A minibinder and its variants against a Kocuria HTH HARE-type domain

The surface that the binder covered on its target, an HTH HARE-type domain-containing protein from Kocuria, spanned helices, strands and loops. It offered a patch of aliphatic and aromatic side chains bordered by charged ones, many of them arginines. The binder was a helical minibinder of 73 residues. Every structure and outcome described here was computed, and none was measured.

Target sequence: MTSAQDIADWMIDRIRTEGRLSQDQAVQDIPETFGPEWVRTLENGHTGISKEVLAAFRKTHGGTVQWDRDRRFWSVRG

Starting binder sequence: SKAERLFNRLEKLVDKLKKGKFDNARSKELKKRLDDLMYDAAAGETGVESEVDELEKEAKKFIKEEKKNRKNQ

This is the structural model for those sequences.
């Protein structure tokens, strides 16, 4: 019953309540919370968020978050 | 949507680099840039589409050149 939209909503709630959501936190918590099918293995054992979730996330926040390349987290756009 | 098309383009490039089993400094740099663009696109940063355009050109050129190198060996 989990959808990409459910995960996108969870991500945005996390960003708003905690101030940020790192990629590391997301790939650790998403499979525990929603199931392992929502992350994918990348090279060197890195785990990435599925494109379906990322698309829903982008659509849901509508430009209200930003990505920090150096520190690798999303936060509310200032 | 533009974001969905960007994700599809980036994933296709990732798959091509993985299939080719390239393991040199240039391939690692390209893969890192792909990862960064994926998350920039997820945030909706401006300029991501043009960066994806350039990275596609660089990645395709790299793959073509590496395949030529394998033929010469």
């Amino acid at each position: 019953m989990t959808s990409a939209q459910d995960i996108a909503d969870w991500m945005i709630d996390r960003i708003r309540t905690e101030g940020r959501l790192s990629q590391d936190q997301a790939v650790q918590d998403i499979p525990e919370t929603f199931g392992p099918e929502w992350v994918r293995t990348l090279e060197n054992g890195h785990t990435g968020i599925s494109k379906e979730v990322l698309a829903a996330f982008r659509k849901t926040h509508g430009g209200t978050v930003q990505w920090d390349r150096d520190r690798r987290f999303w936060s509310v756009r200032g | 949507s533009k974001a969905e098309r960007l994700f599809n383009r980036l994933e296709k490039l990732v798959d091509k680099l993985k299939k080719g089993k390239f393991d040199n400094a240039r391939s690692k740099e390209l893969k890192k840039r792909l990862d960064d663009l994926m998350y920039d696109a997820a945030a909706g940063e401006t300029g991501v589409e043009s960066e994806v355009d350039e990275l596609e050109k660089e990645a395709k050129k790299f793959i073509k050149e590496e395949k030529k190198n394998r033929k010469n060996q």

In the starting model, the binder's second helix laid M38, Y39, A42 and A43 across the patch around target L54 and W67, while nearby acidic residues paired with target R69, R72 and R77. The first helix added contacts around target R40, K51 and A55. Each candidate was made from the incumbent, the best design so far, and compared with it.

The first candidate combined Y39→D and A43→Q in the second helix and was predicted to be tolerated, with no clear gain or loss. Binder Y39 had hydrogen-bonded to target Q23 and packed against Q23, L54, W67 and W74. In a different pose, the aspartate touched target L54 and formed a salt bridge with R58. Binder position 43 left target Q66 and W67, and its new glutamine hydrogen-bonded to Q23 and the backbone of I49. These contacts may have made up for the missing ring. The starting design remained the incumbent.

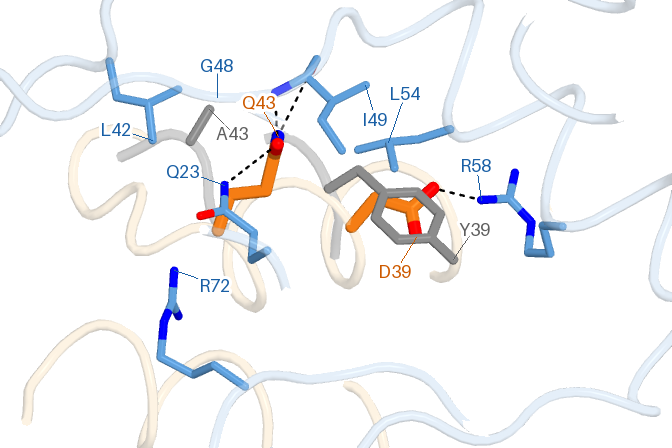
Y39→D and A43→Q near target Q23, I49, L54 and R58, with the old binder laid onto the new pose, old side chains in gray, new ones in orange and target residues in blue. Dashes in these pictures mark polar contacts in a single prediction; the text follows the consensus of the predictions, so the two can differ.

G44→E, in the loop after the second helix, was predicted to be damaging. The glycine had only grazed target R58, and the mutant could not be placed reliably on the target. Glycine allows backbone angles that other residues disfavor, so loop geometry may have mattered more than a possible charge pair.

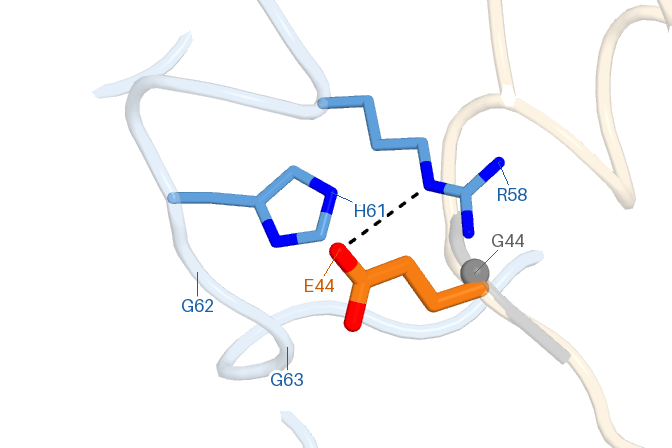
G44→E beside target R58, H61, G62 and G63.

Pairing K31→L with E45→L was damaging in the prediction. Binder K31, in the second helix, had formed a salt bridge with target E43, and binder E45, in the loop, had formed one with target R77. Leucine can make neither, but the cost could not be divided between the mutations, and no dependable pose emerged.

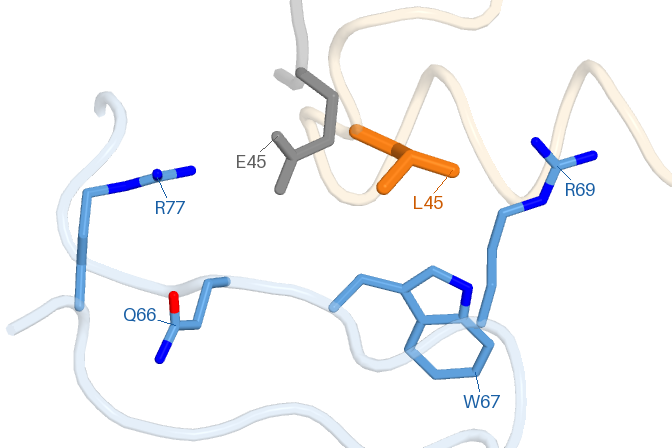
E45→L near target Q66, W67, R69 and R77.

The mutation E45→N was predicted to be tolerated, leaving the incumbent in place. The neutral amide gave up the salt bridge and scarcely reached target R77. Elsewhere, binder N8 and E11 lost contacts with target K51 and R40, respectively, while binder D15 and D35 picked up those partners, perhaps an even exchange.

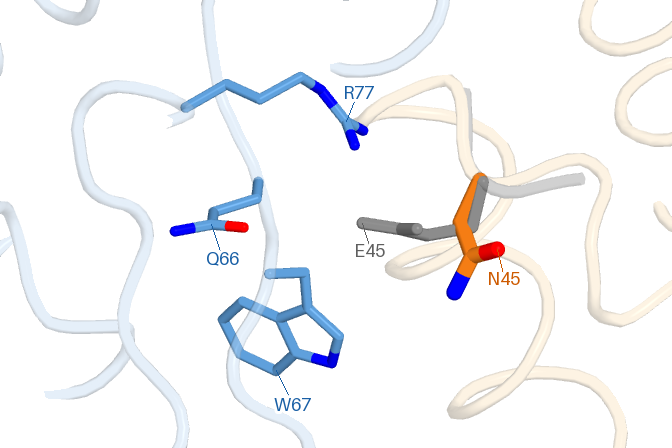
E45→N with target Q66, W67 and R77.

Together, K31→L and Y39→F were predicted to be severely damaging. The leucine removed the charge that had paired with target E43, and the phenylalanine removed the hydroxyl that had bonded to target Q23. Losing polar anchors at separate points along the second helix could explain the result, although the pose was too uncertain to show new contacts.

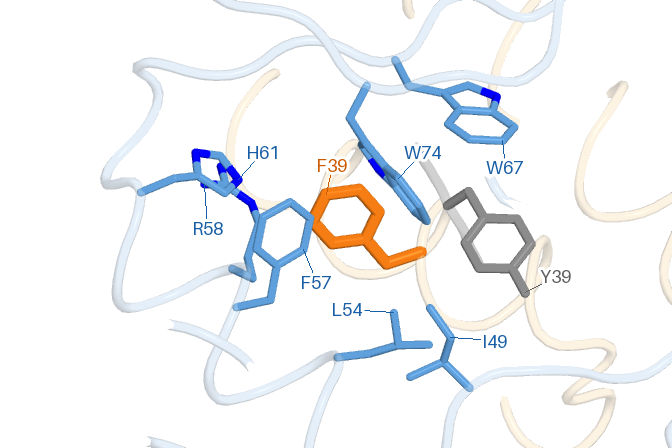
Y39→F among target I49, L54, F57, W67 and W74.

E45→Q was computed to be tolerated, with no advantage. Glutamine keeps the length of glutamate without its charge, and like asparagine it only brushed target R77. The two amides suggested that this salt bridge contributed little, as is common for charge pairs exposed to water.

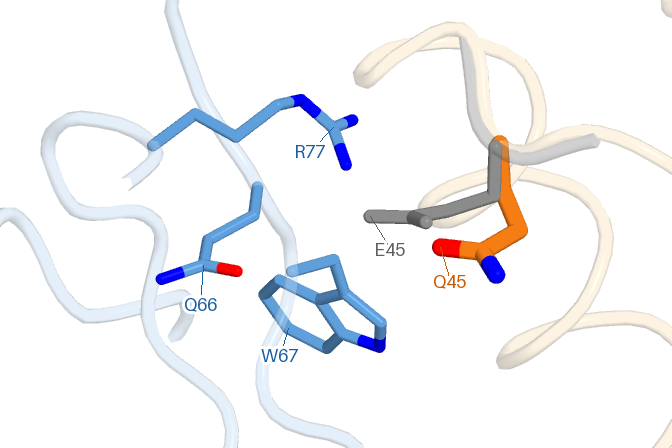
E45→Q with target Q66, W67 and R77.

The next candidate carried Y39→L, which was predicted to be damaging. Leucine is hydrophobic, but it offers neither a flat ring for target W67 and W74 nor a hydrogen bond for Q23. It may have filled the patch less well, though no trustworthy placement was available to inspect.

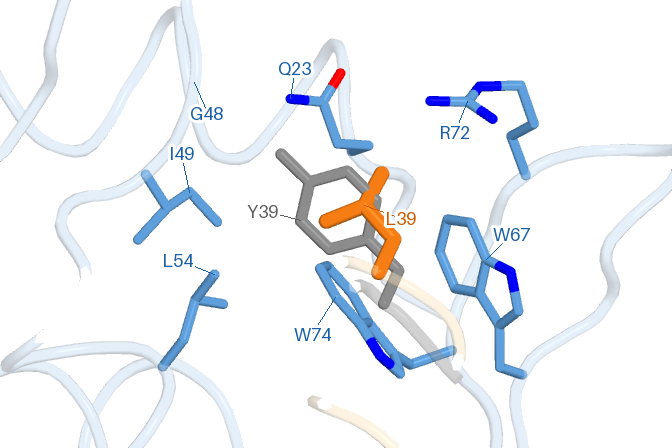
Y39→L near target Q23, L54, W67 and W74.

When K31→N accompanied Y39→L, the pair was predicted to be tolerated, roughly matching the incumbent without replacing it. Binder N31 still lay against target E43, though without a salt bridge. The leucine kept the tyrosine's packing partners, target Q23, L54, W67 and W74, and lost its hydrogen bond. An aliphatic side chain could therefore occupy the patch in some settings, but the contacts did not explain why N31 offset its cost.

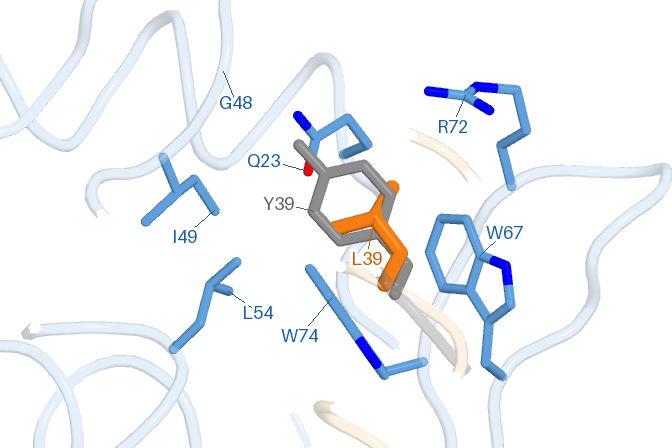
Y39→L in the candidate also carrying K31→N, with target Q23, L54, W67 and W74.

D35→A with A42→T, both in the second helix, came out neutral in the prediction and was not kept. Position 35 exchanged a salt bridge with target R72 for packing on E43. Position 42 stayed against target L54, left F57, and moved its backbone hydrogen bond from H61 to R58. As the binder shifted, its Y39 reached target L42 and G48, while its F7 lost target L54 and A55. Gains along the second helix may have balanced losses along the first.

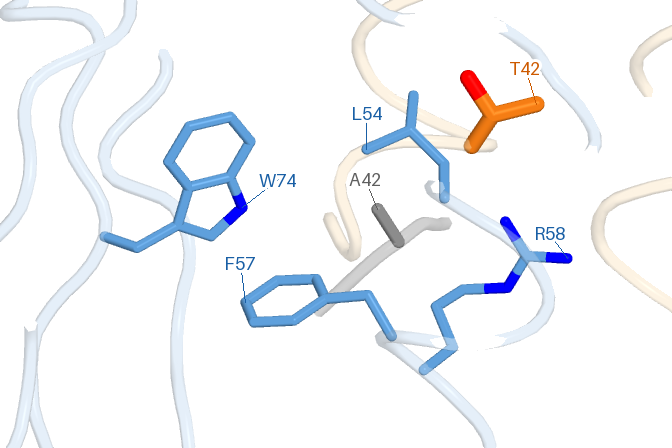
A42→T beside target L54, F57, R58 and W74.

Introducing A41→Y and A43→Y near the end of the second helix was predicted to be highly damaging. Binder A41 had hardly met target R58, whereas A43 had sat against target Q66 and W67, with a backbone hydrogen bond to R77. The candidate had no reliable pose. A large ring may have been hard to fit where a methyl group had rested on the target, but neither tyrosine was tested alone.

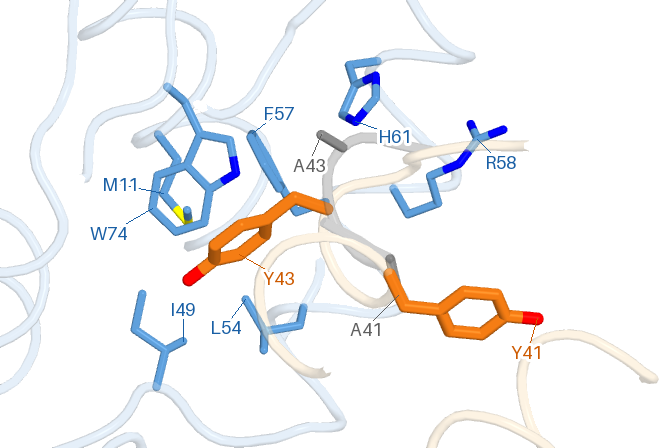
A41→Y and A43→Y laid onto the earlier design's pose, near target L54, F57, R58, H61 and W74.

For E4→S combined with A43→N, the predicted effect was strongly damaging. Binder E4, in the first helix, had packed on target A55, and the new contacts of both positions were left unresolved. Serine and asparagine favor helices less than the residues they replaced, which may have contributed. Size alone at position 43 was an incomplete explanation, since glutamine had been accommodated there in another pose.

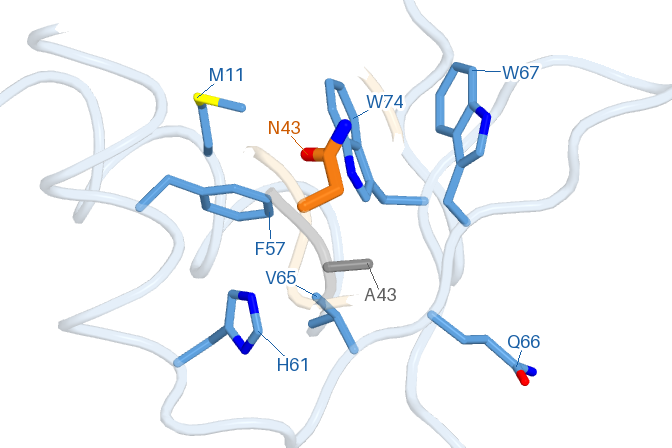
A43→N laid onto the earlier design's pose, with target F57, H61, Q66, W67 and W74.

Y39→D on its own was predicted to be damaging. It put a short, charged side chain in place of the ring that had lain on target L54, W67 and W74, and no convincing pose resulted. Stripping water from a carboxylate is costly on such a surface. The comparison with the first candidate suggested that A43→Q had compensated there.

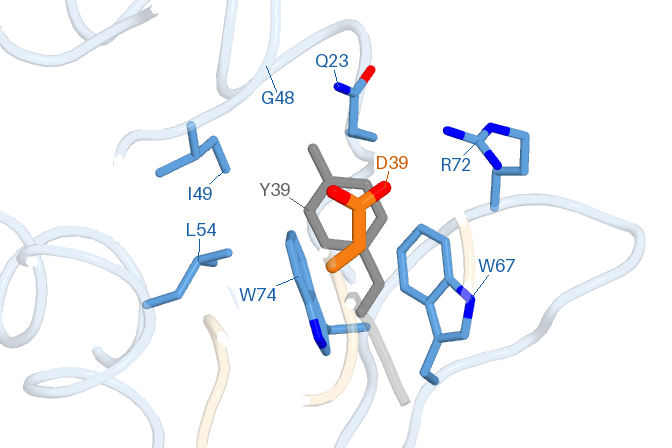
Y39→D laid onto the earlier design's pose, near target Q23, L54, W67 and W74.

The single mutation Y39→F was computed to be damaging. The ring remained, but the hydroxyl that had bonded to target Q23 was gone, and the binder's placement became uncertain. That hydrogen bond may have helped orient the ring. The penalty was smaller than when K31→L was also present, implying that the leucine had added a cost of its own.

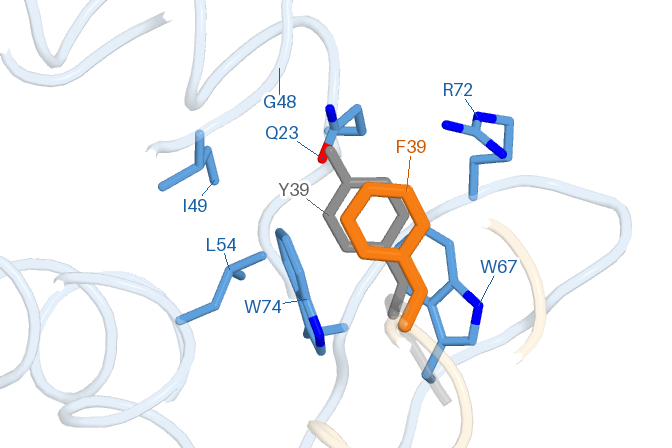
Y39→F with target Q23, I49, L54, W67 and W74.

F7→Y, in the first helix, together with E45→L was predicted to be advantageous, and this candidate became the incumbent. In a shifted pose, position 7 moved from target L54 and A55 to K51, and position 45 traded its salt bridge with target R77 for packing on R69. Lysine and arginine have hydrocarbon stems against which a ring or a leucine can rest. Binder D35, D36 and Y39 gained contacts with target E43, N44 and L42, respectively, while binder N8 lost target K51 and binder E11 lost target R40. Neither mutation was isolated, so the credit belonged to the pair.

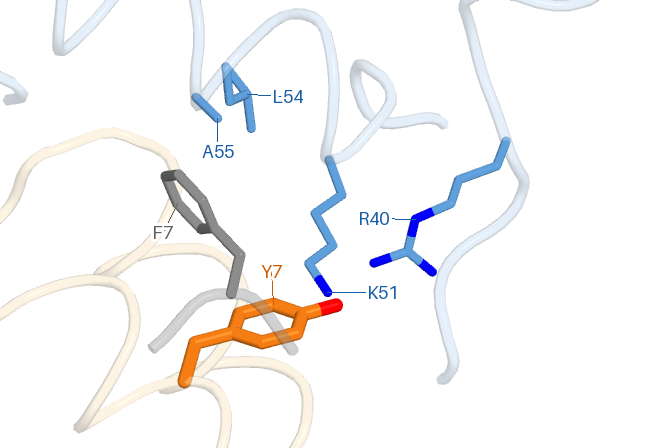
F7→Y near target R40, K51, L54 and A55.

On this background, N8→Y was predicted to be very damaging. Binder N8, in the first helix, no longer had a stable partner on the target, and the mutant could not be positioned with confidence. The contacts did not account for the loss, which cautioned against assuming that a position without a partner is free to change.

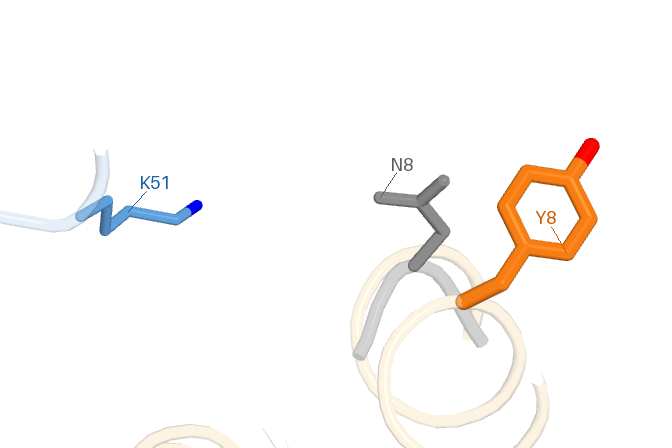
N8→Y beside target K51.

K32→I, in the second helix, was predicted to be strongly advantageous and was carried forward. The lysine had only skimmed target E43, whereas isoleucine packed against both E43 and N44 in a target loop. Binder D35 also gained a salt bridge with target R40, and binder Y39 and D40 added packing on target I49 and R69, respectively. Even polar residues present carbon surfaces, and a compact, branched side chain may have settled on them better than a flexible lysine, steadying the rest of the helix.

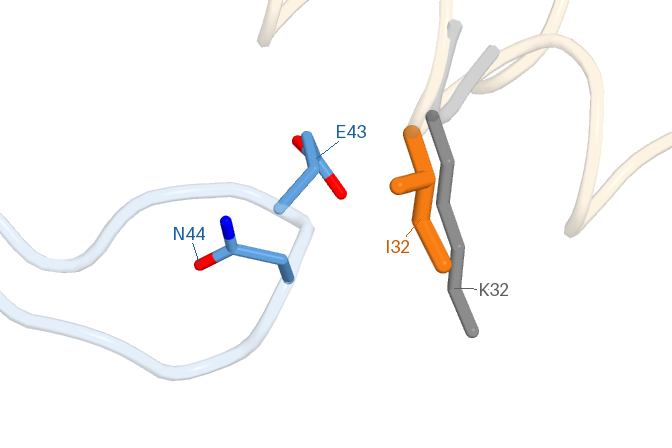
K32→I with target E43 and N44.

The mutation A41→I was advantageous in the prediction and joined the incumbent. Like the alanine before it, the isoleucine made only glancing contact with target R58, and binder A3 lost its packing on that arginine. The contacts thus offered no explanation. An effect on packing within the binder was possible but unproven.

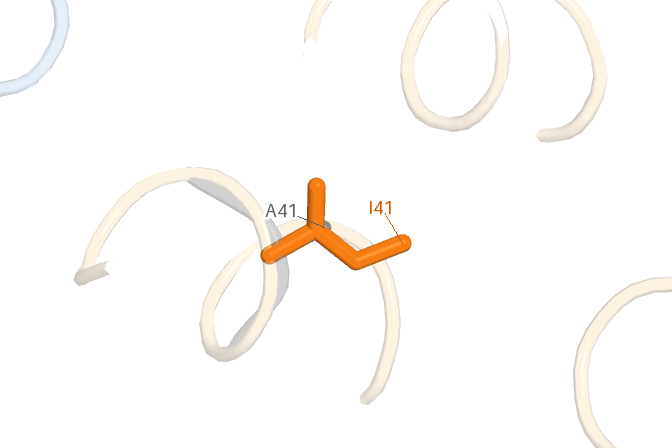
A41→I, with no target residue close enough to be drawn.

Combining E11→L and L45→D was predicted to be severely damaging. Binder E11 had formed a salt bridge with target K51, and binder L45 had rested on target R69. The candidate adopted a different pose in which neither new residue held a lasting contact, so an acid placed near an arginine did not guarantee a salt bridge. Either mutation, or both, could have been responsible.

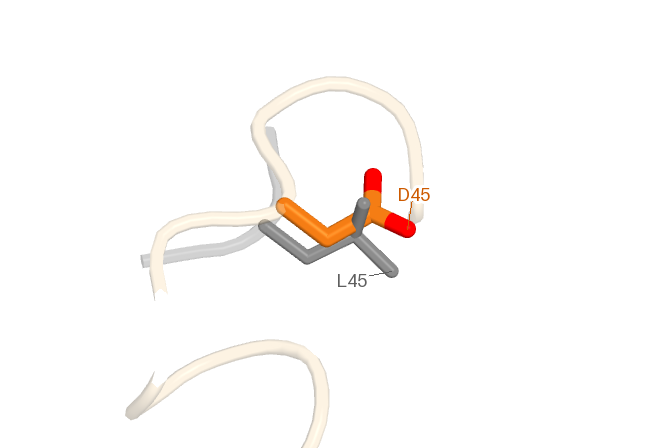
L45→D with the old binder laid onto the new pose and no target residue near enough to be drawn.

D36→H, in the second helix, was computed to be highly damaging. The aspartate had hydrogen-bonded to target N44. In a shifted pose the histidine lay against target R58 instead, and binder D40 lost its packing on target R69. The bulkier, mostly neutral ring probably could not reproduce the short carboxylate's hold on the target loop.

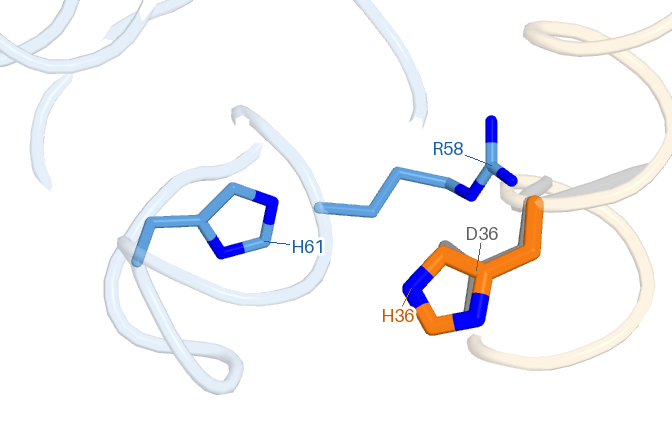
D36→H near target R58 and H61, with the old binder laid onto the new pose.

The best design overall carried F7→Y, K32→I, A41→I and E45→L. It was predicted to be far better than the start, and its interface was modelled with confidence.

Final binder sequence: SKAERLYNRLEKLVDKLKKGKFDNARSKELKIRLDDLMYDIAAGLTGVESEVDELEKEAKKFIKEEKKNRKNQ

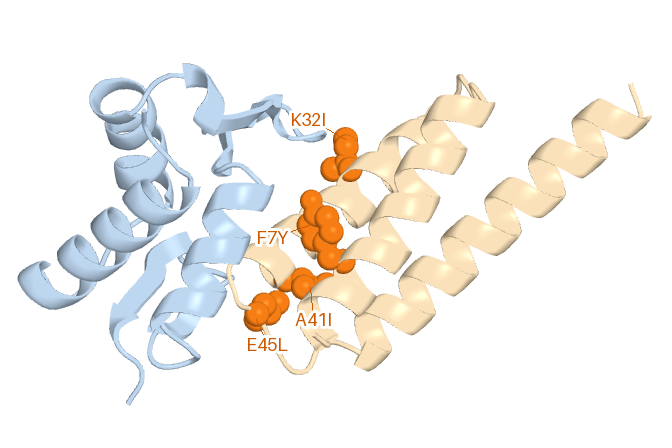
The whole final complex, with the target in pale blue, the binder in pale orange and the side chains that differ from the start as orange spheres.

The predictions favored an interface carried by the binder's second helix, with tyrosine at position 39. In the final model that residue packed among target Q23, L42, G48, I49, L54 and W67 and hydrogen-bonded to Q23 and the backbone of I49. Small side chains at binder positions 42 and 43 sat close against target L54, W67 and W74. Binder I32, D35 and D36 held the target loop at E43 and N44 through hydrophobic packing and hydrogen bonds. Around this center, acids at binder positions 11, 35, 40 and 51 met the target's basic rim, while binder Y7 and L45, favored as a pair, rested on target K51 and R69. Isoleucine was preferred to alanine at binder position 41 for reasons that remained unclear.

The same predictions argued against replacing binder Y39 without a compensating mutation, and against glutamate at 44, histidine at 36 or tyrosine at 8. Less directly, because the evidence came from paired mutations, they disfavored leucine at 31, tyrosine or asparagine at 43, and giving up E11 and L45 together. In these models the target was best served by a hydroxyl-bearing ring on its hydrophobic patch, small residues beside that ring, and a mixture of acidic and nonpolar side chains around the edge.